Q: The target is a contact-dependent growth inhibition system immunity protein from Deinococcus.

Target sequence: MRKPKASGQKKRKPIDTASSLAQLYQLRQPFSVGPDGQPSTFGSGLIDRCERLLVKPLRQFEPGDLRVMLYQQFYPETLVPLALPLLEQEPLLDGDGYPGDLLSSVLHQNASFWRNSPDLLSRIKTVVDQALSENGLSESERVSIEAFKAKMERPFADVLK

Starting minibinder: MSEAARRAQDALEYFIKRSGNWDEQVRKSFARLLLKHFKKLRESGDPRVDEIEREFIEFARSLGVEVSED

Every structure and outcome here is a computed prediction, not a laboratory measurement.

Q: Binder Phe30 packs against target Ile47, Cys50, Glu51, Leu54 and Phe74, and binder His37 against target Phe42. Does F30L with H37R disrupt association?

A: Yes, association is predicted to be severely disrupted. No reliable bound arrangement emerges. Losing both rings may remove essential packing, though their effects cannot be separated.

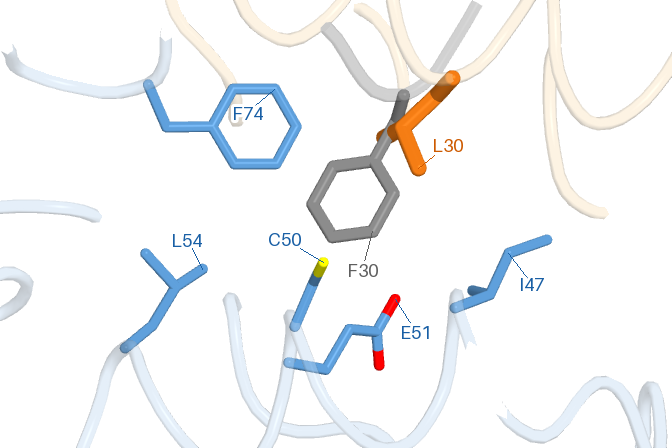
F30L beside target Ile47, Cys50, Glu51, Leu54 and Phe74, with the old side chain gray, the new orange and target residues blue. Each close-up shows one of several predicted models, with close polar atoms joined by dashes; some don't hold up in repeat predictions, and the text doesn't count them.

Q: Binder Asp23, in the loop, touches target Leu27 and hydrogen-bonds to Tyr75, while binder Lys36 grazes target Gln72. What's the verdict on D23G with K36N?

A: Unfavourable, with much weaker predicted binding. Gly23 only brushes target Leu27, and Asn36 makes no lasting contact. Binder Gln25 also loses its bond to the target's Tyr75 backbone, so the aspartate may organize this corner.

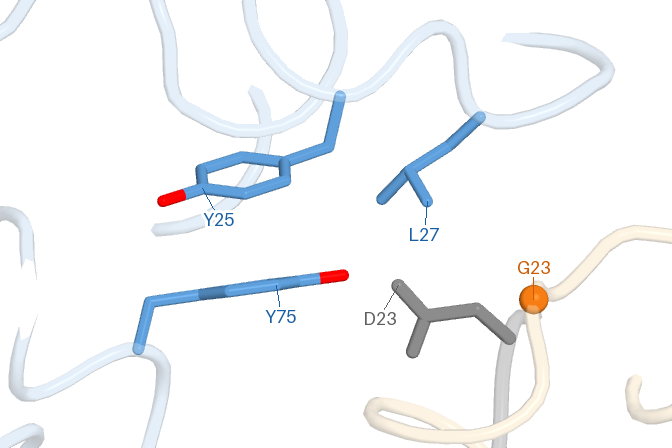
D23G with target Tyr25, Leu27 and Tyr75.

Q: In binder helix 2, Val26 meets target Leu54, Phe74 and Tyr75, and Leu33 meets target Leu46, Ile47, Cys50 and Gln72. Tell me whether V26I with L33V affects binding.

A: It seems to: predicted binding weakens sharply. Ile26 keeps the same partners, but Val33 misses target Cys50, perhaps because branching near the backbone suits this site poorly.

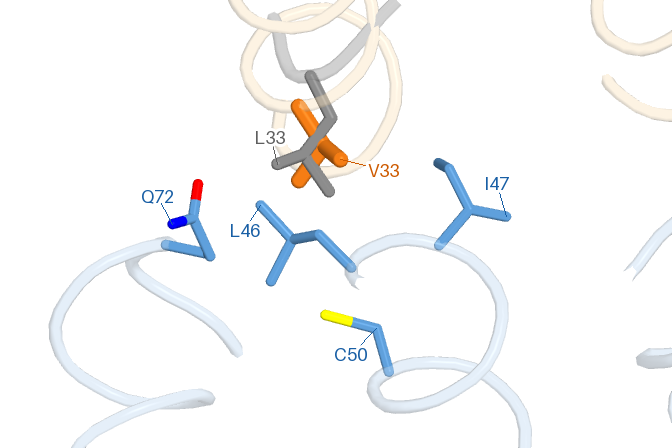
L33V with target Leu46, Ile47, Cys50 and Gln72.

Q: Binder Asp10, in helix 1, skims target Phe42, which binder His37 packs against. Say whether D10E with H37F hurts or helps.

A: It helps predicted binding, and this design becomes the current lead. Both new residues pack on target Phe42. A longer side chain and a more hydrophobic ring plausibly cover it better, though either could account for the gain.

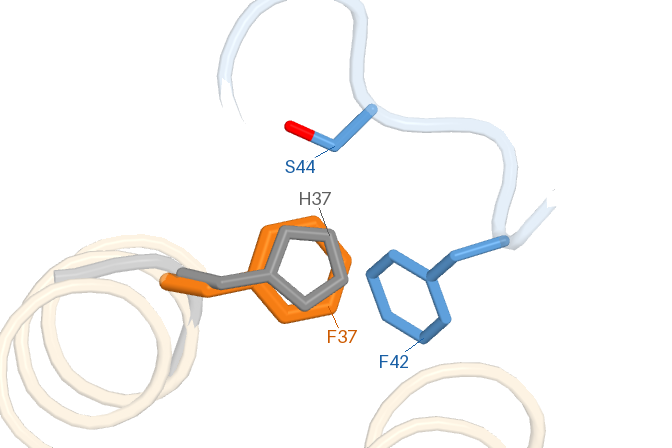
H37F with target Phe42 and Ser44.

Q: In the current lead, binder Arg7 hydrogen-bonds to the target's Gly43 backbone, and binder Phe30 occupies the pocket between target Ile47 and Phe74. Would R7Y with F30I make a stronger or weaker candidate?

A: Far weaker, the prediction suggests. Tyr7 trades the bond for packing on target Phe42, and Ile30 retains only target Phe74. Binder Leu33 also leaves target Cys50. An underfilled pocket is one likely cause.

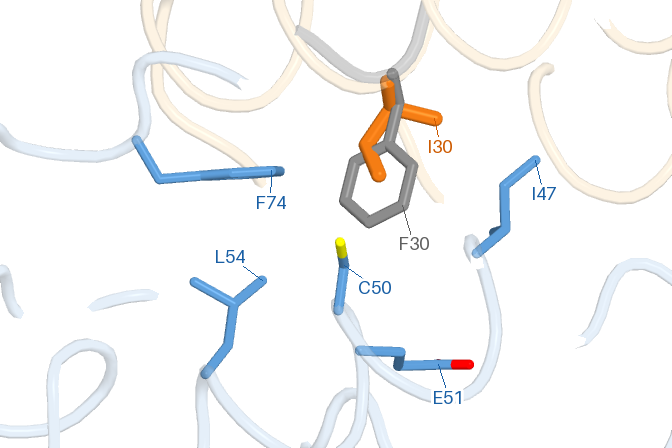
F30I with target Ile47, Cys50, Glu51, Leu54 and Phe74.

Q: Binder Arg7 bonds to target Gly43, while the binder's terminal Asp70 has no stable partner. What does R7Y with D70L do to affinity?

A: It lowers predicted affinity greatly. Tyr7 again rests on target Phe42, and Leu70 stays off the interface. Suspicion falls on the tyrosine, although an indirect effect of Leu70 remains possible.

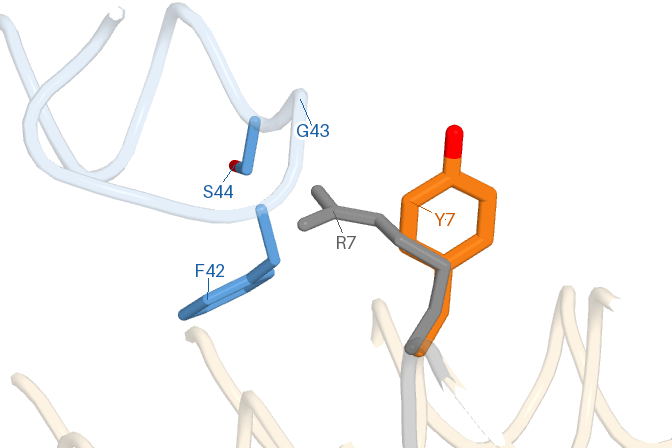
R7Y with target Phe42, Gly43 and Ser44.

Q: Binder Asn21, ending helix 1, packs and hydrogen-bonds with target Arg28 and Gln29, and binder Phe30 sits in its pocket. Does N21V with F30Y disrupt association?

A: Yes, severely, in the prediction, which finds no convincing placement for the binder. A hydroxyl may fit the largely hydrophobic pocket badly, and valine may distort the helix end.

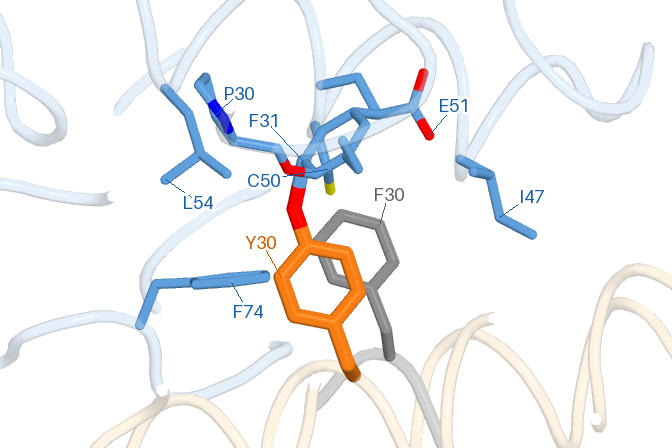
F30Y with target Pro30, Phe31, Ile47, Cys50, Glu51, Leu54 and Phe74.

Q: With binder Arg7 bonded to target Gly43 and binder Phe30 in the pocket, what's the verdict on R7D with F30I?

A: Unfavourable, with far weaker binding expected. Asp7 scarcely reaches target Phe42, and Ile30 again holds only target Phe74. Aspartate cannot donate arginine's hydrogen bond, so both substitutions probably cost something.

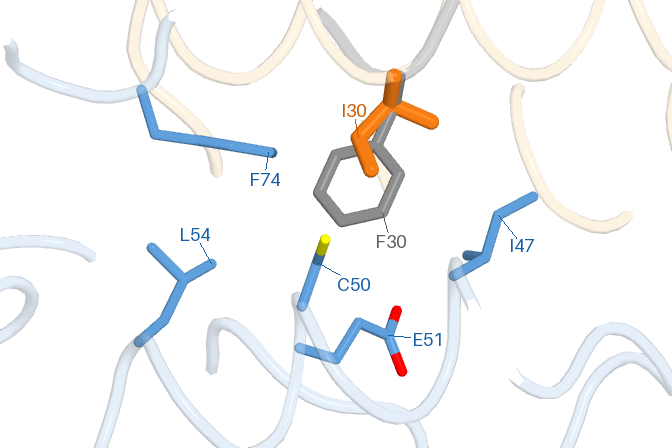
F30I with target Ile47, Cys50, Glu51, Leu54 and Phe74.

Q: Binder Glu10 lies against target Phe42, and binder Asn21 engages target Arg28 and Gln29. Tell me whether E10D with N21S affects binding.

A: It seems to: modelled binding weakens. Asp10 only grazes target Phe42. Ser21 still touches target Gln29 but loses both hydrogen bonds, including the backbone pairing with target Arg28, which may loosen this edge.

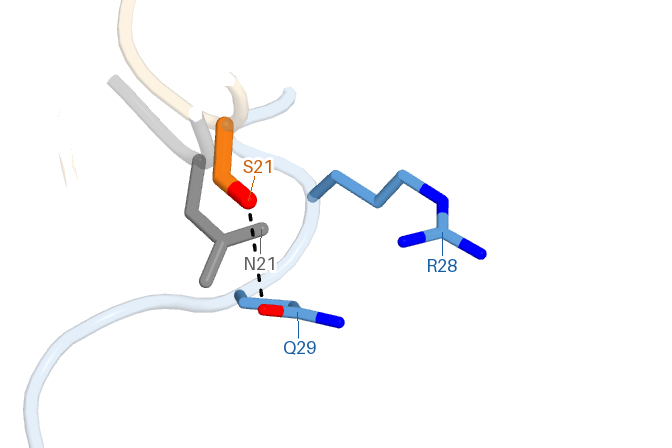
N21S with target Arg28 and Gln29.

Q: Binder Tyr14, in helix 1, touches target Ile47 and hydrogen-bonds to Glu51. Binder Ser29, in helix 2, touches target Phe74 and bonds to the Gln72 backbone. Say whether Y14W with S29P hurts or helps.

A: It helps, by prediction, and both substitutions enter the current lead. Trp14 keeps tyrosine's interactions and also reaches target Phe42, while Pro29 retains target Phe74 without the bond. Binder Glu10 and Arg18 gain bonds to target Thr41 and Ser32, respectively. The broader ring may seat helix 1 better, but its contribution isn't isolated.

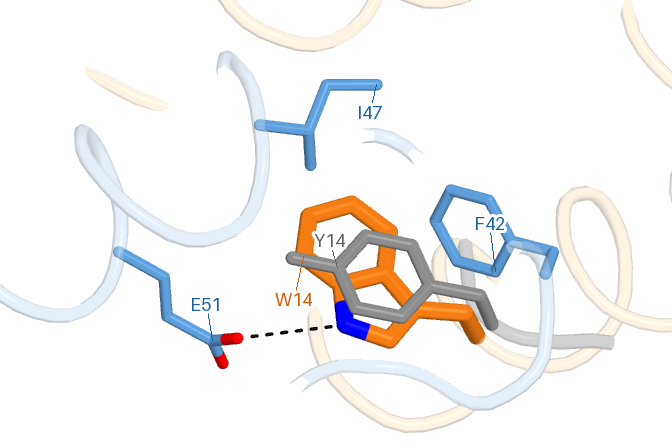
Y14W with target Phe42, Ile47 and Glu51.

Q: Binder Glu10 now bonds to target Thr41, and binder Phe30 keeps its pocket contacts. Would E10Y with F30L make a stronger or weaker candidate?

A: Much weaker, as modelled. Tyr10 swaps the bond for contact with target Phe42, and Leu30 keeps only target Phe74. Hydrophobicity alone apparently cannot replace the ring's shape.

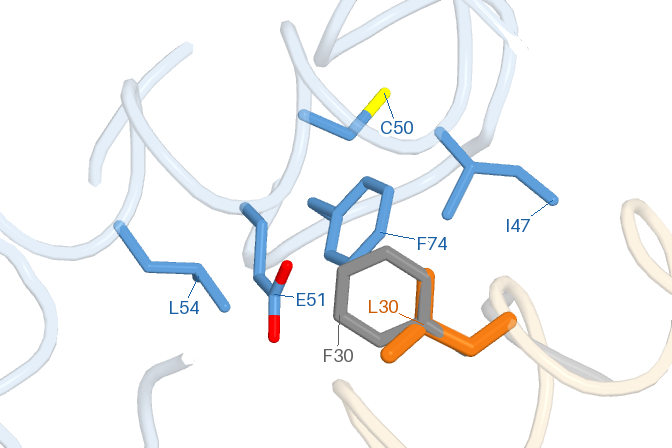
F30L with target Ile47, Cys50, Glu51, Leu54 and Phe74.

Q: Binder Arg18, in helix 1, bonds to target Ser32 and forms a salt bridge with Glu51, which also borders binder Phe30. What does R18N with F30Y do to affinity?

A: It lowers computed affinity steeply. Asn18 has no lasting partner, and Tyr30 hydrogen-bonds to target Glu51 but abandons the rest of the pocket. That bond seems poor compensation for the lost packing and charge pairing.

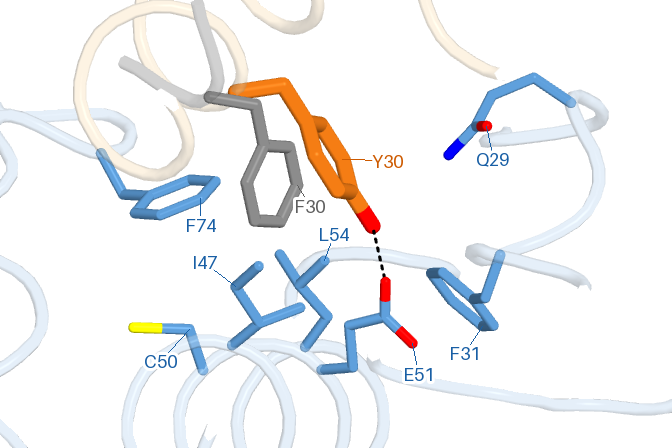
F30Y with target Gln29, Phe31, Ile47, Cys50, Glu51, Leu54 and Phe74.

Q: Binder Val26 contacts target Leu54 and Tyr75, and binder Phe37 contacts target Phe42 and Ser44. Does V26R with F37V disrupt association?

A: Yes, predicted association suffers. Arg26 leaves target Leu54 for Leu27 and the Arg28 backbone, while binder Asn21 loses its hold on that arginine. Val37 keeps only target Phe42. Crowding at one site and thinner packing at the other could both contribute.

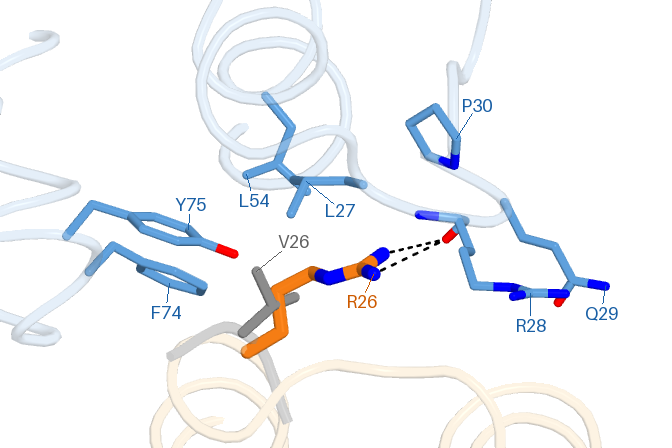
V26R with target Leu27, Arg28, Gln29, Pro30, Leu54, Phe74 and Tyr75.

Q: Binder Glu10 bonds to target Thr41, and binder Pro29 rests on target Phe74. What's the verdict on E10G with P29A?

A: Neutral. Predicted binding is about unchanged, and the current lead stays. Gly10 makes only glancing contact, while Ala29 still meets target Phe74 and binder Gln25 regains its bond to the target's Tyr75 backbone. Neither glutamate nor proline looks essential, unless opposing effects cancel.

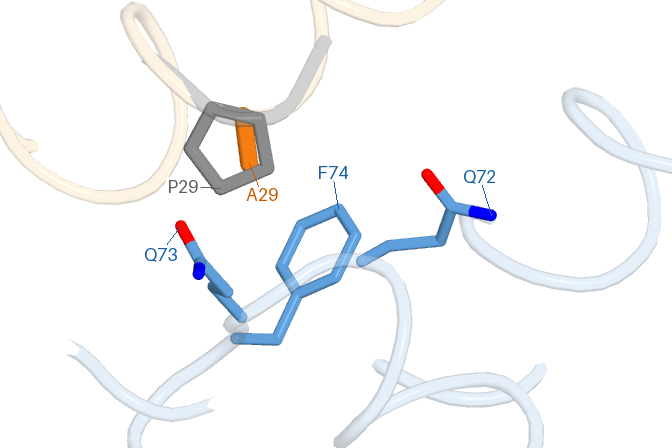
P29A with target Gln72, Gln73 and Phe74.

Q: Binder Asp23 touches target Leu27 and bonds to Tyr75, and binder Leu33 packs against target Leu46, Ile47 and Gln72. Tell me whether D23I with L33I affects binding.

A: It seems to: expected binding drops heavily. Ile33 keeps those partners, but Ile23 retains only target Leu27, and binder Asn21 loses its backbone pairing. As with glycine, the missing bond to target Tyr75 may unsettle the loop.

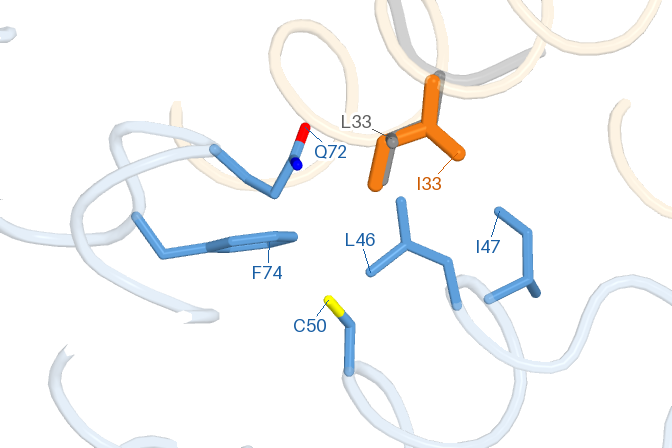
L33I with target Leu46, Ile47, Cys50, Gln72 and Phe74.

Q: Binder Arg18 engages target Ser32 and Glu51, and binder Asp23 engages target Leu27 and Tyr75. Say whether R18Q with D23L hurts or helps.

A: It hurts predicted binding badly. Gln18 touches only target Phe31, and Leu23 only target Leu27. Neutral glutamine cannot form the salt bridge, nor leucine the hydrogen bond, so both losses probably matter.

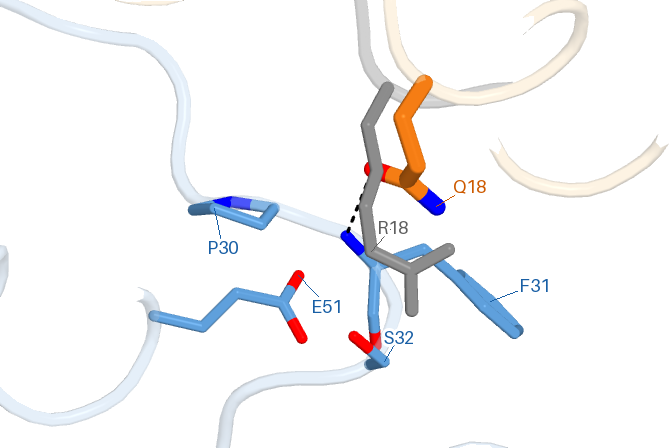
R18Q with target Pro30, Phe31, Ser32 and Glu51.

Q: Binder Val26 lies against target Leu54 and Tyr75, and binder Lys36 brushes target Gln72. Would V26A with K36N make a stronger or weaker candidate?

A: Stronger, the prediction suggests, and it becomes the current lead. Ala26 keeps only target Tyr75, Asn36 has no stable contact, and binder Leu33 gains target Phe74. A smaller side chain might let helix 2 settle, but the contacts don't clearly explain the gain. Asn36 appearing here also points to D23G as the problem in their earlier pairing.

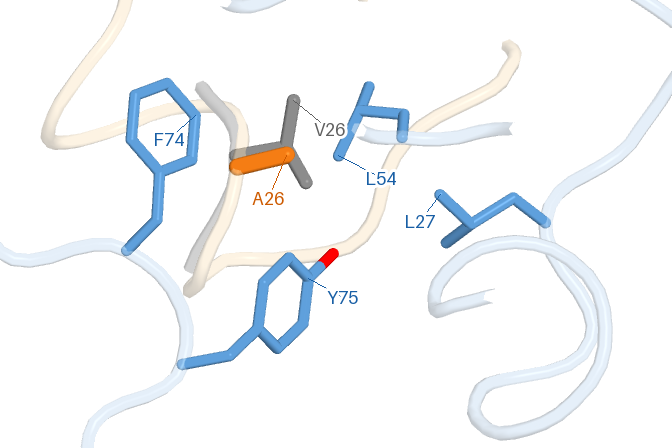
V26A with target Leu27, Leu54, Phe74 and Tyr75.

Q: Binder Arg7 now bonds to the backbone of target Phe42 and Gly43, and binder Glu10 to target Thr41. What does R7K with E10D do to affinity?

A: Nothing meaningful; predicted affinity holds steady, and the current lead is kept. Both new residues pack on target Phe42 instead of bonding. Those bonds therefore seem dispensable, and lysine may succeed by preserving a long, positive side chain. Tolerance of Asp10 also hints that N21S drove their earlier joint decline.

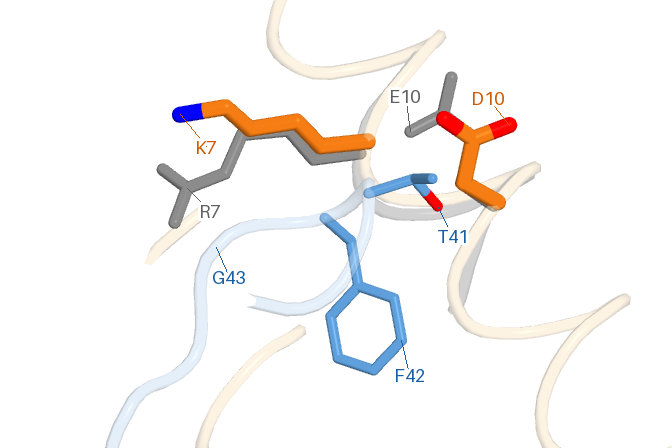
R7K and E10D with target Thr41, Phe42 and Gly43.

Q: Binder Ala11, in helix 1, sits against target Phe42, and binder Phe30 fills its pocket. Does A11V with F30M disrupt association?

A: Yes, the modelled disruption is large. Val11 still touches target Phe42, but binder Arg7 loses its bond to target Gly43. Met30 keeps target Cys50, Glu51 and Phe74 while missing Ile47 and Leu54. Methionine probably fills the pocket incompletely, and valine may add crowding.

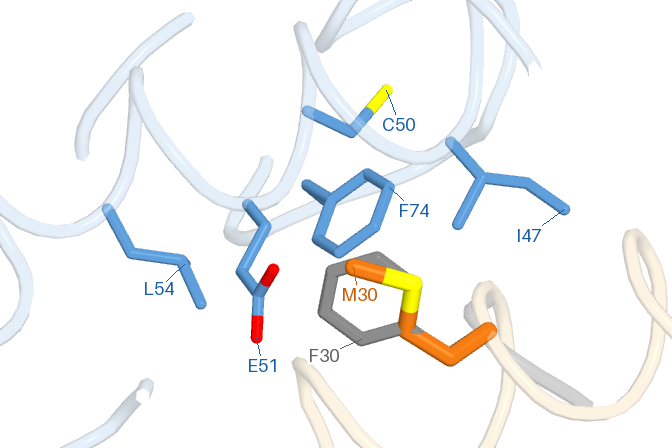
F30M with target Ile47, Cys50, Glu51, Leu54 and Phe74.

Q: Which design is best overall?

A: The one carrying D10E, Y14W, V26A, S29P, K36N and H37F. It is predicted to bind far better than the starting design, with a confidently modelled interface.

Final sequence: MSEAARRAQEALEWFIKRSGNWDEQARKPFARLLLNFFKKLRESGDPRVDEIEREFIEFARSLGVEVSED

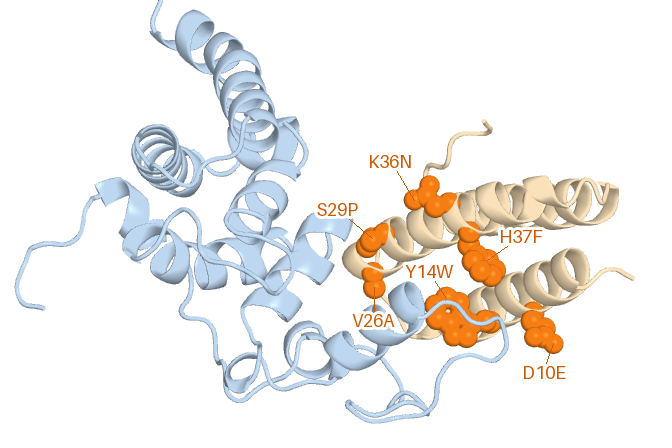
The final complex, with the target pale blue, the binder pale orange and side chains that differ from the start as orange spheres.

Q: What does this target want from a binder?

A: The predictions favor a hydrophobic core: binder Phe30 among target Ile47, Cys50, Glu51, Leu54 and Phe74, with binder Leu33 alongside. Every design replacing either fared much worse, though always with a second substitution. Around target Phe42, they favor aromatic binder Trp14 and Phe37, with little Ala11 nearby.

The preferred polar anchors are binder Arg18 to target Glu51, binder Asp23 to target Tyr75, and binder Asn21 along the target's Arg28 backbone. Binder Arg32 also bonds to target Gln72 and Gln73, but was never varied. Binder position 7 appears to suit arginine or lysine and position 26 a small residue, while positions 10 and 29 allow some latitude.

The predictions argue against aliphatic residues or tyrosine at binder position 30, valine or isoleucine at 33, bulk at 26, and removing the charges at 7, 18 or 23.